Interviewer: What is the target, and where does the binder sit?

Designer: It is an F-box/WD-40 repeat-containing protein, At3g52030-like, from Rosales, possibly just one domain of it. A 94-residue minibinder covers a largely hydrophobic patch of strands and loops near the start of that sequence. All structures and binding effects here are computed predictions, not experimental findings.

Interviewer: The target sequence is MAGIKTLCFNPCSHQVFAGTATGYGFCWDLRMGLLWKTRVSQNSVYSMQHQRNDASTLAVGGIDGVLRLLNQNTGEVISRCILDGYLSPSSQNTLGATQRTRGRRLSEDTAIDSILRSCRPPITCLAVGMKKVITTHNSKYIRIWKFD

The starting binder is GYEKMSKADNITTIKLNDDLDAEEIVKYLDVAIELILKIFGKKIKSEKKKDKGDKVIWTYIVEKDNKIEIMEFVYDKKKNELKIRLLAVFKLKN

The predicted pose of the binder on its target:
């Protein structure tokens, strides 16, 4: 089996990004070949998207529920984020598909396994905007991440 | 084991860029599929491409680890999705 879970093309840079079930991210330049290979996560990568209006940033999400921002050209992880904030069961809008949340940046030495899974539900798909990322999970909610 | 996962889950579905039209996606896939196969160490023995209008189908015969695999890549233009299938596996006897 191919083990590829996601593909993303950046037409401005002629780059192809791929994410794998084993936690790797890849980037190829279609003319020059492999640019970088990075073990992004110890677990499957499910979705990757480049930022259309900022040619430097690639968002990556997968089964460990950590949103990662990478340098598009080097594959270096710029930041790692999880959900920050309490989702109150009594005040939750069950009719809406959208929840606003703030990303909480993790320090480089933070062990992902030490974080409660409720703070990092798997990211199944993502989309990237100007200063925000939209993610889906194994729930009925779509989450919006705002970054300053 | 992984053989169980391969047999029970023979289809991988990948959603592709919303910002590219289907003809651009097909051009990128022509190159990207071969790069994917190379990364997984699969030696391409043959390839065939069919354009069926609303779908484009690549069929590859590849070899790895004394096995021959027939793999199918189907791009659905209406859904903007790539489906990857392992159609058959043959063990080489020699």
């Amino acid at each position: 089996m191919a083990g590829i879970k996601t593909l993303c093309f950046n037409p401005c840079s002629h780059q192809v990004f791929a994410g794998t079930a084993t936690g790797y991210g890849f980037c190829w330049d279609l003319r020059m070949g492999l640019l970088w290979k990075t073990r992004v996560s110890q677990n499957s990568v499910y979705s990757m998207q480049h930022q259309r209006n900022d040619a430097s940033t690639l968002a990556v999400g997968g089964i460990d529920g950590v949103l990662r921002l990478l340098n598009q050209n080097t594959g270096e992880v710029i930041s790692r984020c999880i959900l920050d904030g309490y989702l109150s069961p009594s005040s939750q809008n069950t009719l809406g598909a959208t929840q606003r949340t703030r990303g909480r940046r993790l320090s480089e030495d933070t062990a992902i396994d030490s974080i409660l899974r409720s703070c990092r539900p798997p990211i199944t798909c993502l989309a990237v905007g100007m200063k925000k990322v939209i993610t889906t999970h194994n729930s009925k909610y779509i989450r919006i991440w705002k970054f300053d | 084991g992984y053989e169980k996962m391969s047999k029970a889950d023979n289809i991988t579905t990948i959603k592709l860029n919303d910002d590219l039209d289907a003809e651009e996606i097909v051009k990128y896939l022509d190159v990207a599929i071969e790069l994917i196969l190379k990364i997984f160490g699969k030696k391409i023995k043959s390839e065939k491409k069919k354009d069926k209008g609303d779908k484009v189908i690549w069929t590859y015969i590849v070899e790895k680890d004394n096995k021959i695999e027939i793999m199918e890549f189907v791009y659905d233009k209406k859904k903007n999705e790539l489906k990857i299938r392992l159609l058959a596996v043959f063990k080489l006897k020699n």

Binder loop residue Asp9 only grazes target Met1. How does p.Asp9Glu alter recognition?

Designer: Predicted recognition is about the same, so the starting design remains the incumbent, our best so far. Glu9 keeps the charge and reaches farther, but finds no lasting partner.

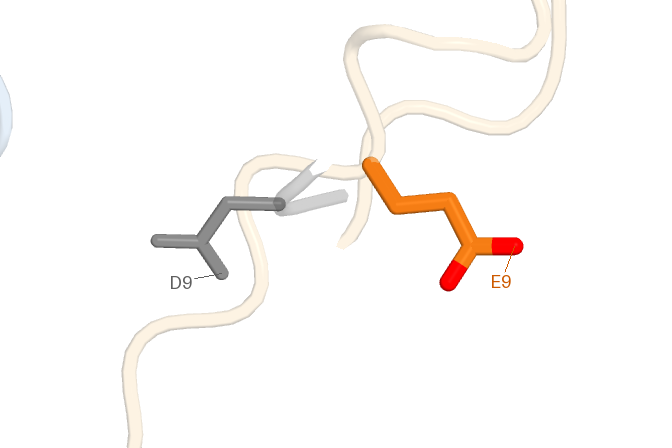
The p.Asp9Glu change, with the old binder overlaid on the new pose, the old side chain gray and the new orange; target residues, otherwise blue, are too distant to appear. Only one of the repeated predictions is pictured each time, with dashes for its possible hydrogen bonds; some don't hold up in repeat predictions, and the text doesn't count them.

Interviewer: Binder loop residue Asn17 rests against target Phe9 and hydrogen-bonds to its backbone. Is p.Asn17Met worth making?

Designer: Probably not; binding is predicted to fall. Met17 meets target Cys125 instead, binder Asp18 takes over the hydrogen bond, and binder Leu16 leaves target Leu7. Methionine lacks asparagine's amide, and the rearranged loop seems a poor substitute.

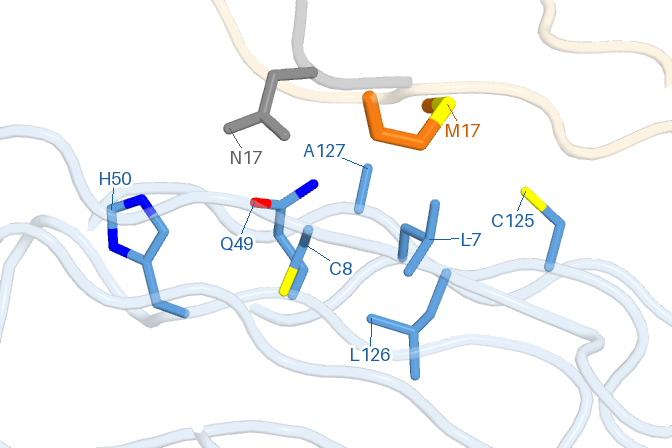
The p.Asn17Met change near target Leu7, Cys8 and Cys125.

Interviewer: Take Asn17 again, plus binder strand residue Leu86, which brushes target Met1. Is p.Asn17Glu/p.Leu86Phe harmful or helpful?

Designer: Very harmful, by prediction. No reliable binding position emerges, so there are no new contacts to read. Losing the amide is a plausible cause, but the bulkier Phe86 could contribute.

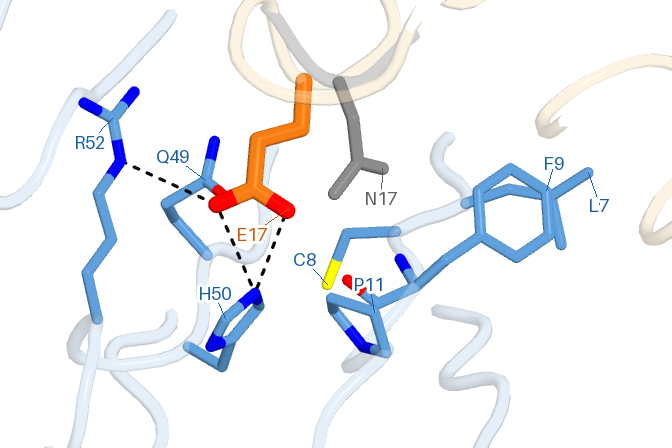
The p.Asn17Glu change near target Cys8, Phe9 and Arg52.

Interviewer: Binder strand residue Ile14 lies along target Ile4, Lys5, Thr6 and Leu7, while binder loop residue Asp19 forms a salt bridge with target Arg52. Does p.Ile14Asn/p.Asp19Glu outperform the incumbent?

Designer: No, it is predicted to underperform badly, and its placement is uncertain. Glutamate preserves the charge, so I suspect the small, polar asparagine replacing a broad hydrophobic contact, though neither change is isolated.

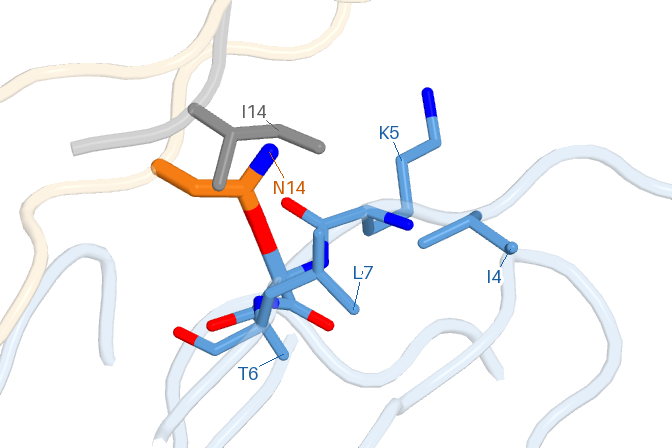
The p.Ile14Asn change beside target Ile4, Lys5, Thr6 and Leu7.

Interviewer: Binder Lys42, in a loop, and Leu82, in a strand, just reach target Met1 and Leu7, respectively. Would p.Lys42Arg/p.Leu82Arg make a stronger or weaker binder?

Designer: Far weaker, as modelled, with no dependable arrangement of the complex. Such faint contacts don't explain that. A charge at position 82 might disrupt the binder's own hydrophobic packing.

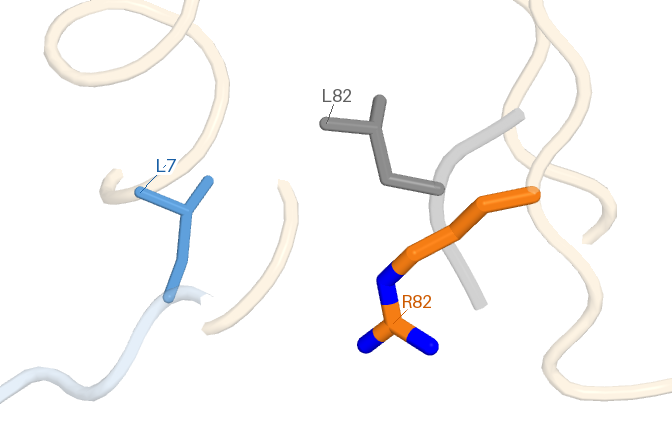
The p.Leu82Arg change near target Leu7, with the variant overlaid on the earlier design's pose.

Interviewer: Leu35, on the binder's helix, leans on target Trp28. Does p.Leu35Ala tend to improve or spoil binding?

Designer: It seems to do neither in the prediction, and the incumbent stays. Ala35 still reaches that tryptophan, suggesting a small nonpolar side chain suffices here.

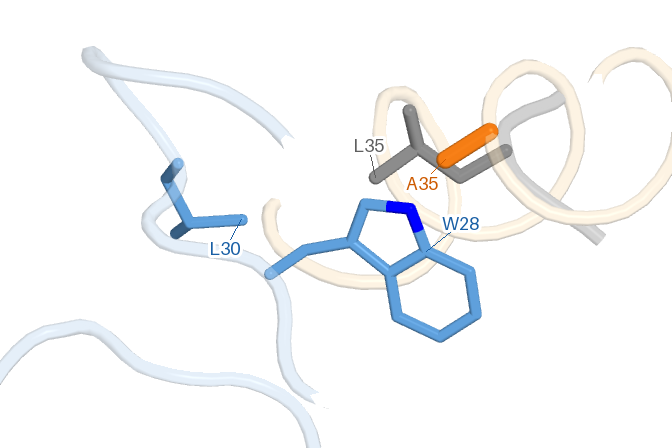
The p.Leu35Ala change beside target Trp28 and Leu30.

Interviewer: Binder loop residue Leu20 sits against target Phe9 and Pro11. What does p.Leu20Ile do to recognition?

Designer: Computed recognition is essentially unchanged, so the variant is set aside. Ile20 keeps both partners, and binder Asn17 adds target Cys8. These rings apparently accept either branching pattern.

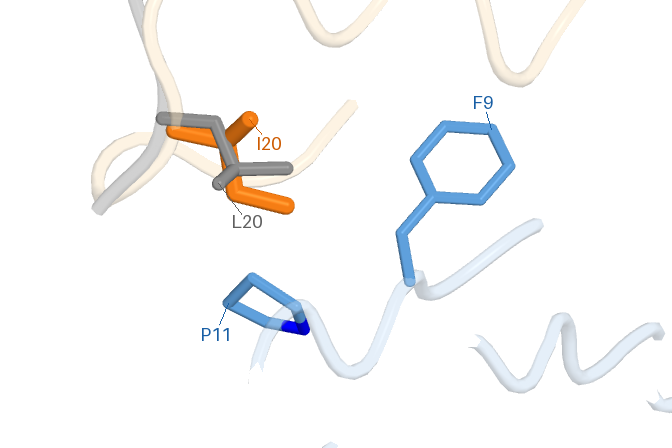
The p.Leu20Ile change beside target Phe9 and Pro11.

Interviewer: Binder helix residue Val31 touches target Leu30, while binder strand residue Met71 has no persistent target contact. Is p.Val31Ile/p.Met71Gln worth it?

Designer: Probably, yes. A gain in binding is predicted, and both changes enter the incumbent. Ile31 still meets target Leu30, and Gln71 stays off the interface. The extra carbon may fit the leucine more snugly, or glutamine may suit the binder's fold; the credit can't be divided.

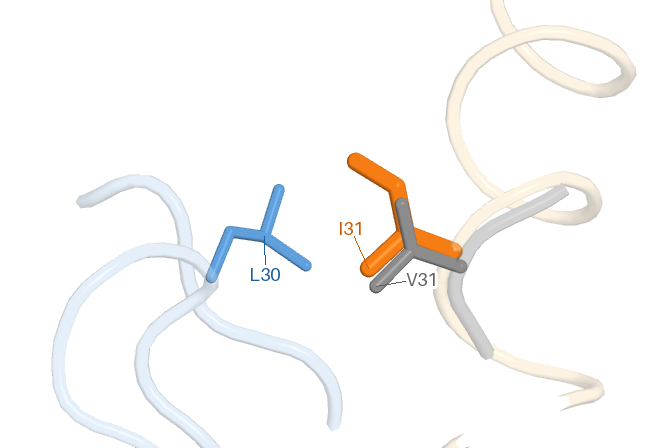
The p.Val31Ile change beside target Leu30.

Interviewer: Binder strand residue Phe90 has no regular partner on the target. Does p.Phe90Tyr help or harm the complex?

Designer: Neither; it is predicted to be roughly neutral and isn't kept. Tyr90 also stays clear, probably leaving its hydroxyl little to contribute. Elsewhere, binder Ile36 meets target Met1, and binder Asp19 regains the salt bridge to target Arg52, without evident benefit.

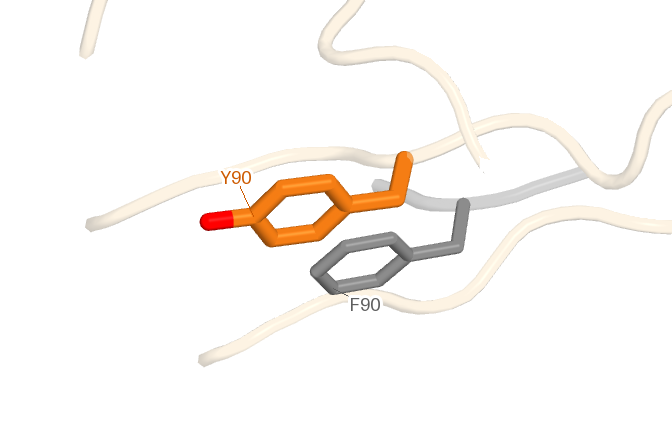
The p.Phe90Tyr change, with no target residue near enough to draw.

Interviewer: Back in the binder's loop, Asn17 bonds to target Phe9's backbone, and Leu20 covers target Phe9 and Pro11. Does p.Asn17Phe/p.Leu20Arg beat the incumbent?

Designer: No, it underperforms in predicted binding. Phe17 loses the hydrogen bond and touches target Cys125, while Arg20 retains only target Pro11. Binder Leu16, Asp19 and Ile36 pick up target Phe9, Arg52 and Met1, respectively, apparently without compensating. Phe17 echoes the earlier methionine, though a charge at position 20 may also hurt.

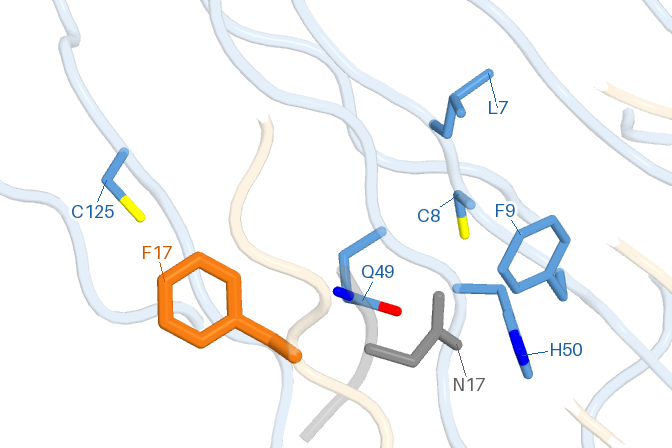
The p.Asn17Phe change near target Cys8, Phe9 and Cys125.

Interviewer: Binder strand residue Lys15 skims target Leu7, and binder helix residue Tyr28 spans target Phe9, Pro11 and Leu30. Would you call p.Lys15Glu/p.Tyr28Val stronger or weaker?

Designer: Much weaker, by prediction, with no trustworthy placement. Valine is probably too short to bridge those residues as an aromatic ring does, but the charge reversal at 15 can't be excluded.

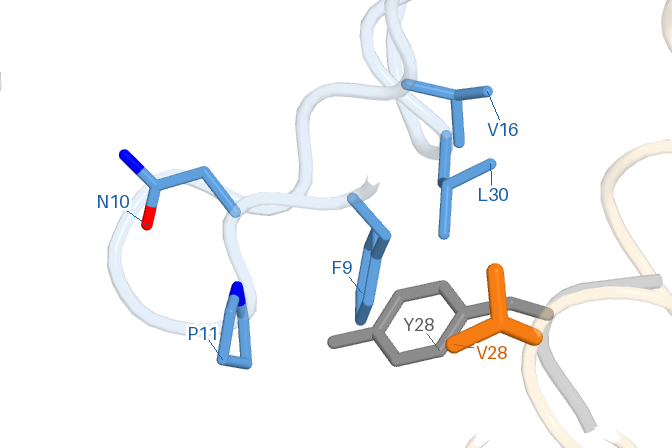
The p.Tyr28Val change near target Phe9, Pro11 and Leu30.

Interviewer: Binder Asn17 and Tyr28 both engage target Phe9. Could you tell me whether p.Asn17Arg/p.Tyr28His improves or spoils binding?

Designer: It is expected to spoil it severely, and the binding position is again unresolved. Arginine may be too long for the backbone bond, and histidine too small and polar for the hydrophobic patch. Either could be responsible.

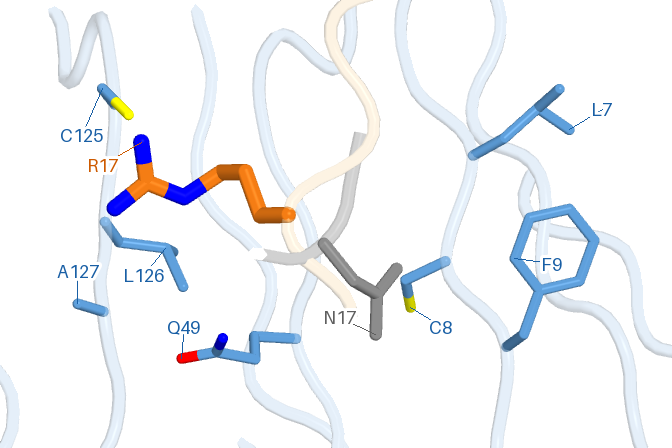
The p.Asn17Arg change near target Cys8, Phe9 and Cys125.

Interviewer: Binder Leu20 touches target Phe9 and Pro11, and binder helix residue Leu29 shares that phenylalanine. How does p.Leu20Ile/p.Leu29Met affect recognition?

Designer: Predicted recognition improves, and both changes are carried forward. Ile20 holds target Pro11, and Met29 holds target Phe9. Binder Thr12 now meets target Met1 and Ala2, hydrogen-bonding to the latter's backbone, while binder Ile14, Tyr28 and Ile39 release target Lys5, Leu30 and Trp28, respectively. The pair may let the binder settle differently. Ile20 alone is neutral in the starting design, but Met29 is not isolated.

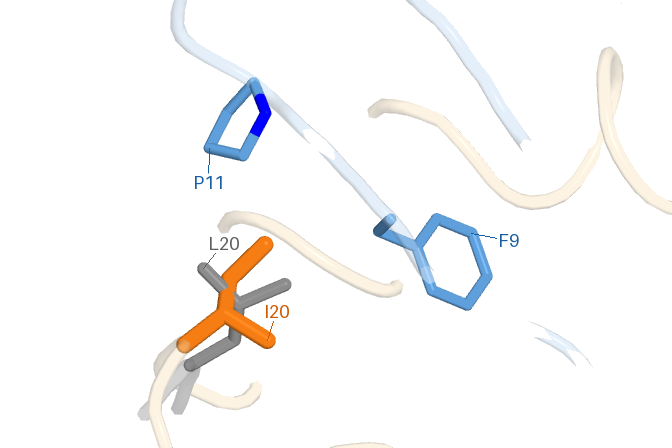
The p.Leu20Ile change next to target Phe9 and Pro11.

Interviewer: With binder Ile20 on target Pro11 and binder Met29 on target Phe9, is p.Ile20Met/p.Met29Leu worthwhile?

Designer: Not for binding; little difference is expected, and the incumbent stands. Met20 reaches both target residues, and Leu29 keeps the phenylalanine. Binder Thr12 loses its recent contacts, while binder Ile14, Asn17 and Tyr28 regain packing against target Lys5, Phe9 and Leu30, respectively. More than one hydrophobic pairing seems to fit.

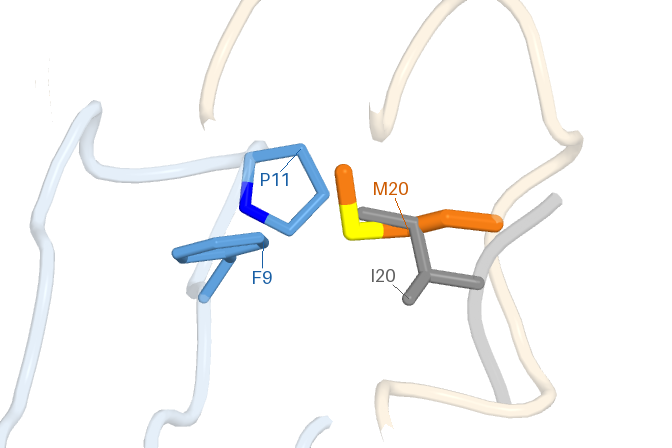
The p.Ile20Met change beside target Phe9 and Pro11.

Interviewer: Binder helix residue Ile39 rests on target Ile4 and Phe26. Is p.Ile39Thr harmful or helpful?

Designer: Helpful, as predicted for the complex, so it joins the incumbent. Thr39 nestles against target Phe26, Trp28 and Leu34 and hydrogen-bonds to the tryptophan. Binder Ile14 regains target Lys5, and binder Tyr28 and Leu35 meet target Leu30, although binder Thr12 loses its bonds to the target backbone. Threonine probably suits this spot because it offers a methyl for packing and a hydroxyl for bonding.

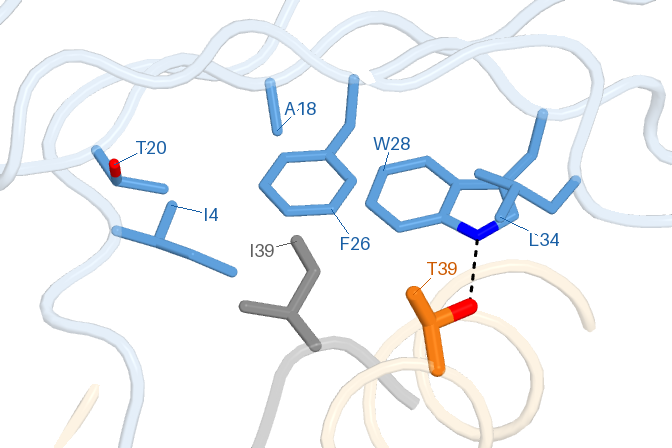
The p.Ile39Thr change among target Ile4, Phe26, Trp28 and Leu34.

Interviewer: Which design comes out best overall?

Designer: The one carrying p.Leu20Ile/p.Leu29Met/p.Val31Ile/p.Ile39Thr/p.Met71Gln. It is predicted to bind far better than the start, with a confidently modelled interface. Its sequence is GYEKMSKADNITTIKLNDDIDAEEIVKYMDIAIELILKTFGKKIKSEKKKDKGDKVIWTYIVEKDNKIEIQEFVYDKKKNELKIRLLAVFKLKN

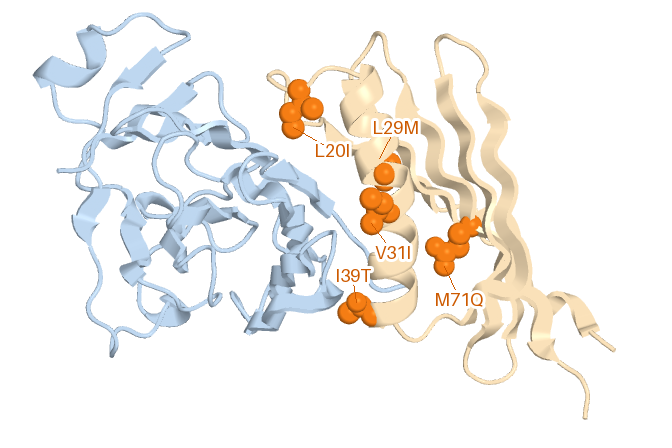
The whole final complex, with the target pale blue, the binder pale orange and side chains that differ from the start as orange spheres.

Interviewer: So what does this target want from a binder?

Designer: The predictions favor hydrophobic coverage with short, well-placed hydrogen-bonding side chains. On the binder, that means Asn17 for target Phe9's backbone and Thr39 for target Trp28, each supported by a single change. Around target Phe9, Pro11 and Leu30, they favor nonpolar residues at binder positions 20, 29 and 31 and tyrosine at 28, with binder Ile14 along target Lys5 to Leu7, though that evidence comes mostly from paired changes. Binder position 35 tolerates alanine, and conservative changes at 9 and 90 offer no evident gain.

They argue against replacing binder Asn17 and, less certainly, against shrinking Tyr28, making Ile14 polar, or putting arginine at binder positions 20 or 82.